Interviewer: How does a small helical protein grip a surface where exposed hydrophobic side chains lie among acidic and basic ones? That is the problem at this site on a putative quinol monooxygenase from Aquipuribacter.

The target sequence: MTDPSTAPAGPSQSVVLVVEFTARPDTVDELRERLLELTRLTRSEDGCLRYDLHTDAHDPLRLVFVEEWATAEAHAAHDRTPWVGSFREHRARLLAEDGLRRLDLARLEP

The starting minibinder: MESNRERAQRRVEEFRRAIDRILRRLDDGEFDEERVEIMLNMMRDWLEFTLPPLFDDEEERERFIEEAVRRARRYLRRELRRARRRRRRR

Predicted structure:
Amino acid sequence: MTDPSTAPAGPSQSVVLVVEFTARPDTVDELRERLLELTRLTRSEDGCLRYDLHTDAHDPLRLVFVEEWATAEAHAAHDRTPWVGSFREHRARLLAEDGLRRLDLARLEP
Amino acid sequence: MESNRERAQRRVEEFRRAIDRILRRLDDGEFDEERVEIMLNMMRDWLEFTLPPLFDDEEERERFIEEAVRRARRYLRRELRRARRRRRRR
Repeated sequence: MTDPSTAPAGPSQSVVLVVEFTARPDTVDELRERLLELTRLTRSEDGCLRYDLHTDAHDPLRLVFVEEWATAEAHAAHDRTPWVGSFREHRARLLAEDGLRRLDLARLEP
Repeated sequence: MESNRERAQRRVEEFRRAIDRILRRLDDGEFDEERVEIMLNMMRDWLEFTLPPLFDDEEERERFIEEAVRRARRYLRRELRRARRRRRRR
């Protein structure tokens, strides 16, 4: 669930990202249903190590994926699936203004 | 030169290939009727999104979509029955 312009570095590294959606009050139930369905298919995709949907405990309109992909190529293949494409076509209708944020995470080591 | 009908069929095949990649990875116990319905709902949504430029007639487009979804349902139910048989033998 991603913006292709921010794809992570090379295919030999795992990809960890957080994707935040803020729904409108009148769309949050539909957004949640669509994202749960997306979760069920996405967890079966090659290279998907984590694809977990959360709600923000303090803001029920905010839904958050925590994702991990074995490689950048696995994440890119996910991004090209028909079901991600279909979700994108609904996304503008379902989200509040500026309701999409993406964090591409780089692990810090002690 | 590829016709619009050939392009429409390619959209169906694109979805089918994406589903097949999922099916190859699913354990037999993970494949169930809920997954079949999710796949079919997403197929319908995908086709309703991608096919309008390829059809002048909305009724013809909807007939094409219905037939594509019907064929996919038969395929997925056959795969579900195969998965259930493998589980019982194991």

Designer: It has to cover the nonpolar parts, the target's Leu41, Pro82 and Trp83, while accommodating charged neighbours such as Glu37 and Arg40. The starting design uses its first two helices. All structures and binding effects here are predicted by computation, not measured.

Interviewer: Each step is compared with the best design so far, the reference. Is binding gained or reduced with A18K?

Designer: Greatly reduced, the prediction says. Ala18, in the binder's first helix, rests against the target's Pro82 and Trp83. With lysine, no reliable bound arrangement emerges, perhaps because a long, charged chain fits poorly against those rings. Alanine stays.

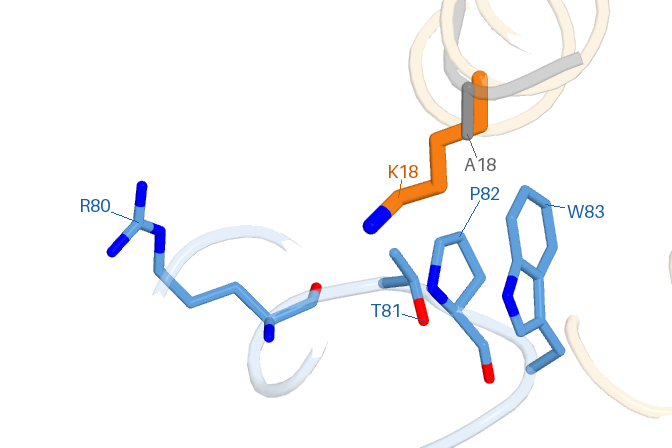
A18K overlaid on the earlier pose near target Pro82 and Trp83, with the old side chain gray, the new one orange and target residues blue. These views use one predicted model apiece and draw its polar contacts as dashes; the text goes by what most predictions agree on, which may be fewer bonds.

Interviewer: True or false: relative to the reference, I19L+M42Q+R87A would favor binding.

Designer: False; predicted binding is far worse, and the set is dropped. The binder's Ile19 only grazes target Trp83, and its Arg87 has no steady contact, but its Met42, in the second helix, nestles among target Glu37, Leu38, Leu41 and Trp83. The variant cannot be placed with confidence. Losing methionine is the natural suspect, though this step cannot separate the changes.

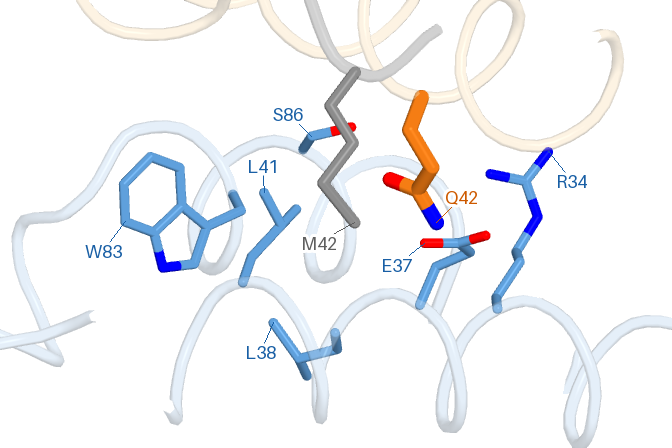
M42Q with target Glu37, Leu38, Leu41 and Trp83.

Interviewer: Should M42Q alone go into affinity maturation?

Designer: Not on this reference; it seems to undermine predicted binding severely. This change suffices to leave the docking uncertain. In this arrangement, a polar amide probably cannot replace methionine against the target's leucines and tryptophan.

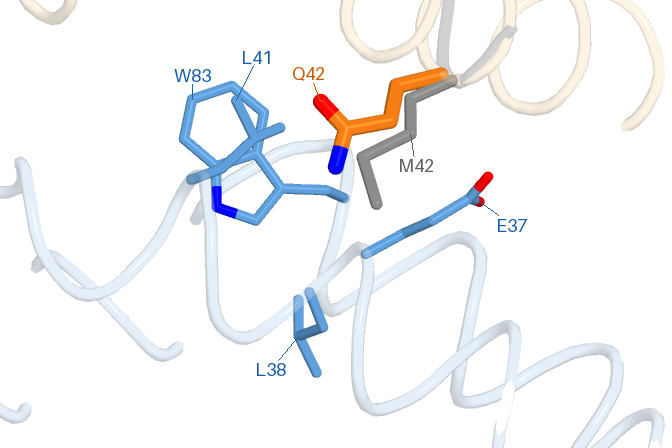
M42Q overlaid on the earlier pose, among target Glu37, Leu38, Leu41 and Trp83.

Interviewer: Can F49R be regarded as beneficial for engaging the target?

Designer: No, it is predicted to be highly detrimental. Phe49, in the binder's second helix, lies against target Glu89. Arginine might seem a natural partner for glutamate, yet no dependable complex results, which suggests that the position needs nonpolar packing. The starting design remains the reference.

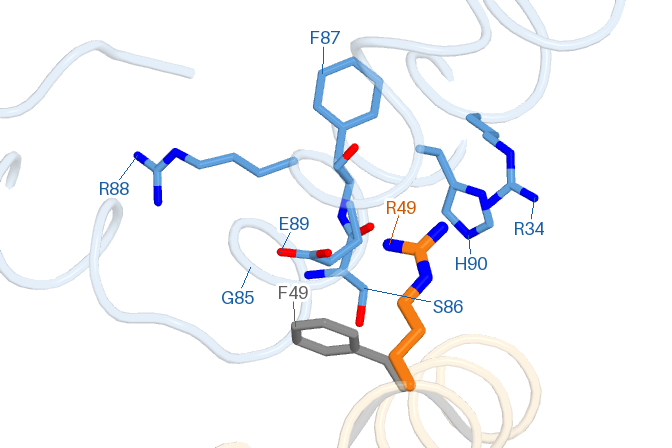
F49R overlaid on the earlier pose, near target Ser86, Glu89 and His90.

Interviewer: Is binding gained or reduced with W46F+F49I+E58P?

Designer: Gained, as computed, and this becomes the reference. The binder's Phe46 keeps the tryptophan's contact with target Pro82, while its Ile49 reaches target Ser86 and His90 as well as Glu89. Position 58, in the third helix, has no steady contact before or after. Elsewhere, binder Asn41 gains a hydrogen bond to target Glu37, and binder Arg35 comes near the like charge of target Arg40. The smaller side chains may let the second helix settle differently, but no single change can take the credit.

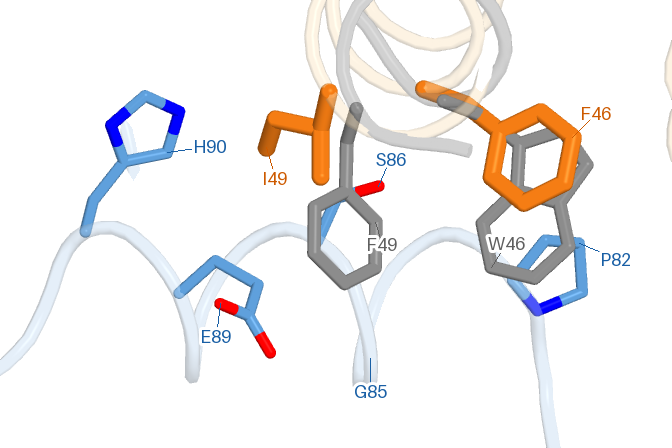
W46F and F49I with target Pro82, Ser86, Glu89 and His90.

Interviewer: True or false: on this reference, M42Q would favor binding.

Designer: True, in the prediction, and it is kept. In this background the binder's Met42 touches target Glu37 and Leu38, but no longer Leu41 or Trp83. Glutamine hydrogen-bonds to that glutamate and meets target Leu41. Plausibly, the previous step leaves less hydrophobic packing to lose and puts a polar partner within the amide's reach. The same change can thus have opposite effects in different surroundings.

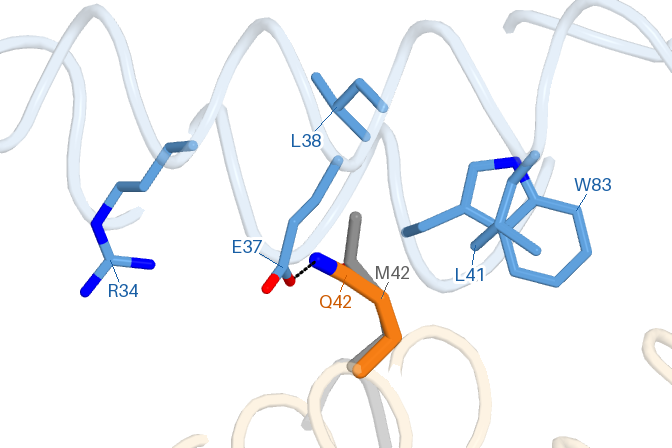
M42Q with target Arg34, Glu37, Leu38, Leu41 and Trp83.

Interviewer: Should L26M go into affinity maturation?

Designer: It is optional; modelled binding seems unaffected. Either side chain at this binder loop position only brushes target Ser44. Binder Glu34 gains contact with target Arg40, while binder Arg25 and Arg35 lose hydrogen bonds to that serine. The reference keeps leucine.

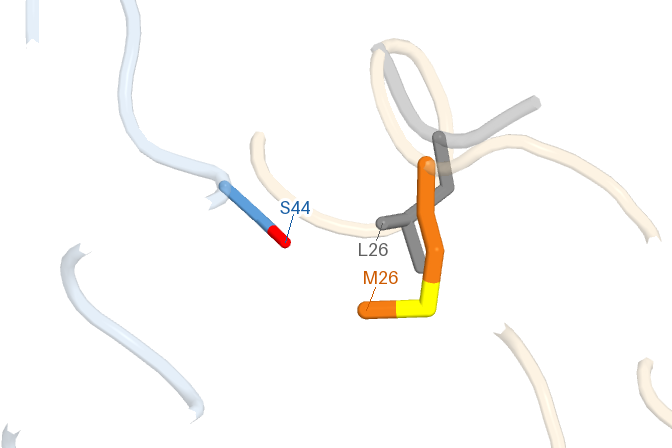
L26M beside target Ser44.

Interviewer: Can L26A+N41M+D45N be regarded as beneficial?

Designer: No, it is expected to be very detrimental, and is set aside. In the reference, binder Asn41 hydrogen-bonds to target Glu37, and binder Asp45 forms a salt bridge with target Arg34 and a hydrogen bond with target His90. The variant has no trustworthy placement. Disturbing those polar links on the second helix may matter more than shortening the loop leucine, but the effects are not isolated.

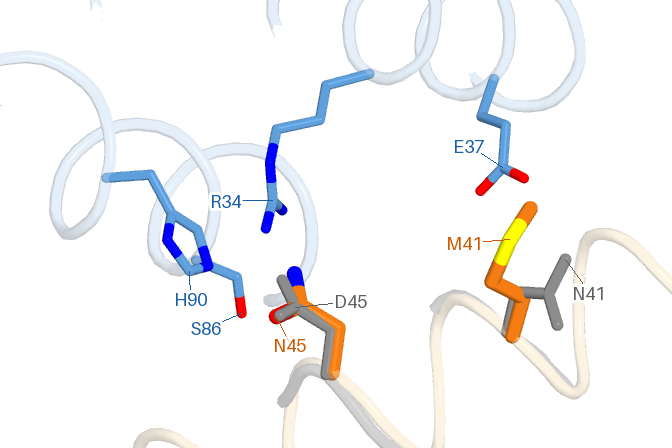
N41M and D45N overlaid on the earlier pose, near target Arg34, Glu37 and His90.

Interviewer: Is binding gained or reduced with R35M?

Designer: Predicted binding is gained, giving a new reference. Arg35, in the binder's second helix, hydrogen-bonds to target Ser44; methionine instead lies along target Arg40. Nearby, binder Leu26 settles against the serine, and binder Glu30 gains a backbone hydrogen bond with target Arg40. Removing a positive charge beside that arginine probably relieves repulsion, while offering its carbon chain a nonpolar partner.

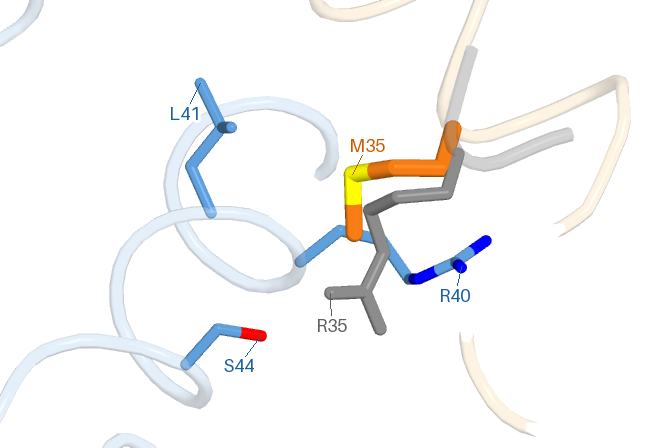
R35M with target Arg40, Leu41 and Ser44.

Interviewer: True or false: I22V+E66D+R87A would favor binding.

Designer: False; computed binding is about the same. Ile22, in the binder's first helix, touches target Ser44, Glu45 and Trp83. Valine retains only the tryptophan, while binder Arg25 gains packing against the serine, perhaps compensating. Positions 66 and 87, in the third helix, make no lasting contact either way. The reference stands.

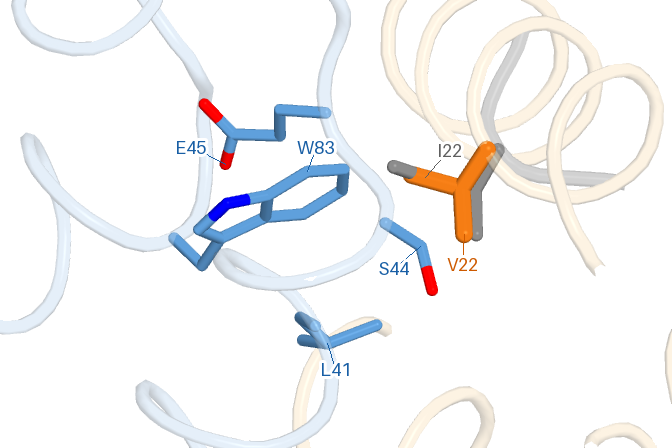
I22V with target Ser44, Glu45 and Trp83.

Interviewer: Should D45S go into affinity maturation?

Designer: No; it seems to weaken predicted binding. Serine hydrogen-bonds to target Ser86, but gives up the aspartate's links to target Arg34 and His90. A short, neutral hydroxyl appears to be a poor substitute for a carboxylate facing arginine and histidine.

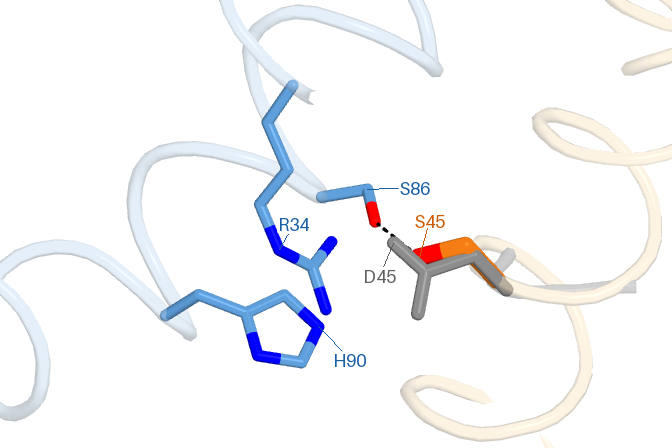
D45S with target Arg34, Ser86 and His90.

Interviewer: Can F46L be regarded as beneficial?

Designer: No, it is modelled as detrimental, so phenylalanine stays. Leucine still meets target Pro82, but the binder's Phe15 loses contact with target Trp83. Both tryptophan and phenylalanine offer proline a flat aromatic face, and such a ring may also support the neighbouring packing.

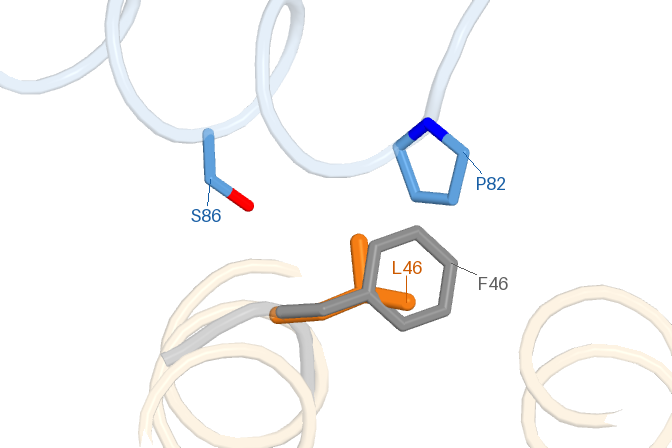
F46L with target Pro82 and Ser86.

Interviewer: Is binding gained or reduced with R25W+L26Y+Q42E?

Designer: Sharply reduced in the prediction, with no convincing bound structure, so none is kept. Binder Arg25, in the first helix, normally pairs with target Asp46 and hydrogen-bonds to the backbone of target Ser44; tryptophan cannot supply that charge. Tyrosine adds bulk where the binder's Leu26 meets the same serine, and glutamate replaces a hydrogen-bond donor to target Glu37 with a like charge. Any of these could contribute.

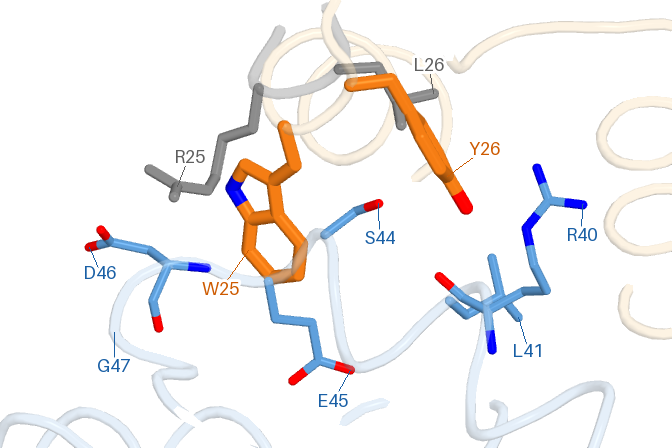
R25W and L26Y overlaid on the earlier pose, near target Ser44, Glu45 and Asp46.

Interviewer: True or false: I22V+L26M+M35L would favor binding.

Designer: False; expected binding hardly moves, and the reference is retained. Valine again keeps only target Trp83, methionine takes over the contact with target Ser44, and leucine that with target Arg40. Binder Arg25 loses its hydrogen bond to the serine's backbone and its contact with target Glu45. Taken together, these swaps among nonpolar residues seem tolerated.

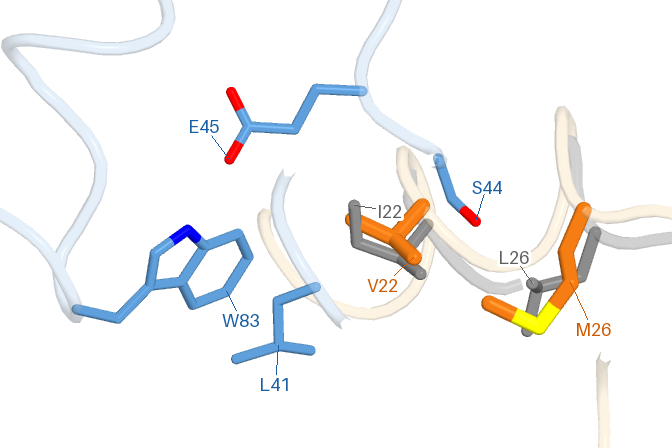
I22V and L26M with target Ser44, Glu45 and Trp83.

Interviewer: Should I22S go into affinity maturation?

Designer: No; it seems to undermine computed binding. Serine hydrogen-bonds to target Ser44, and binder Arg25 gains contact there, but the isoleucine's packing disappears. Both valine-containing variants still touch target Trp83 and hold their ground, so covering that ring is probably this position's main job.

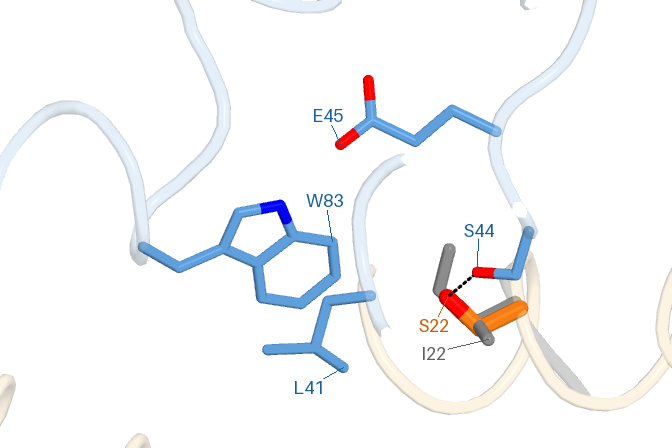
I22S with target Leu41, Ser44, Glu45 and Trp83.

Interviewer: Can A18V be regarded as beneficial?

Designer: No, it is predicted to be detrimental, and alanine remains. Valine touches target Pro82 and Trp83 just as alanine does, so the contacts do not explain the loss. Together with the lysine result, it suggests there is little room here.

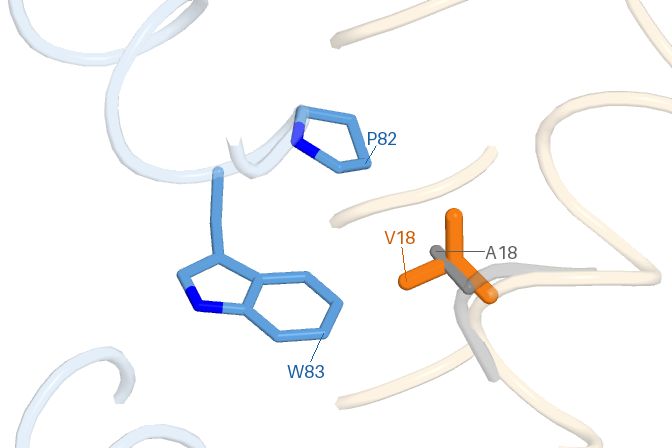
A18V with target Pro82 and Trp83.

Interviewer: Which design is best overall?

Designer: The one carrying R35M+M42Q+W46F+F49I+E58P. It is predicted to bind far better than the start, with a confidently modelled interface.

Its sequence: MESNRERAQRRVEEFRRAIDRILRRLDDGEFDEEMVEIMLNQMRDFLEITLPPLFDDPEERERFIEEAVRRARRYLRRELRRARRRRRRR

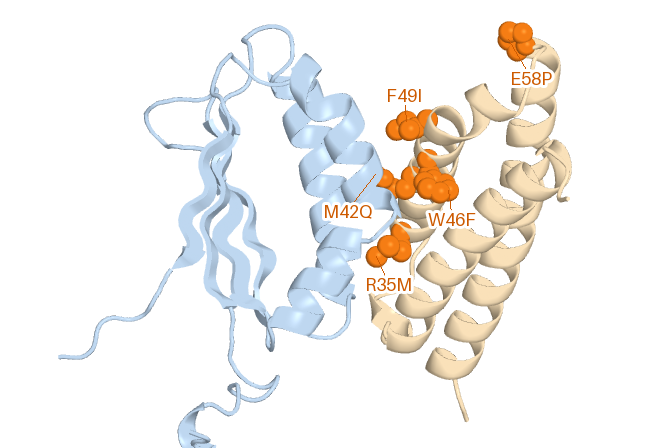
The whole final complex, with the target pale blue, the binder pale orange and side chains that differ from the start as orange spheres.

Interviewer: So what does this target want from a binder?

Designer: The predictions favor a close nonpolar cover over the target's Pro82 and Trp83. On the binder, that means Phe15, a small Ala18, a hydrophobic residue at 22 and an aromatic ring at 46. They also favor nonpolar side chains at binder position 49, beside target Ser86 and Glu89, and at binder position 35, along target Arg40.

Around that cover, the favored design matches polar partners: binder Asp45 with target Arg34 and His90, binder Arg25 with target Asp46, and binder Asn41 and Gln42 with target Glu37. The binder's Arg25 and Asn41 are never changed alone, so their importance is less certain, and its Gln42 helps only once W46F+F49I+E58P is present.

The predictions argue against extra bulk at binder position 18, serine at 22 or 45, leucine at 46, and arginine at 35 or 49. Here a new hydrogen bond seems a poor trade when it costs a salt bridge or contact with the target's Trp83.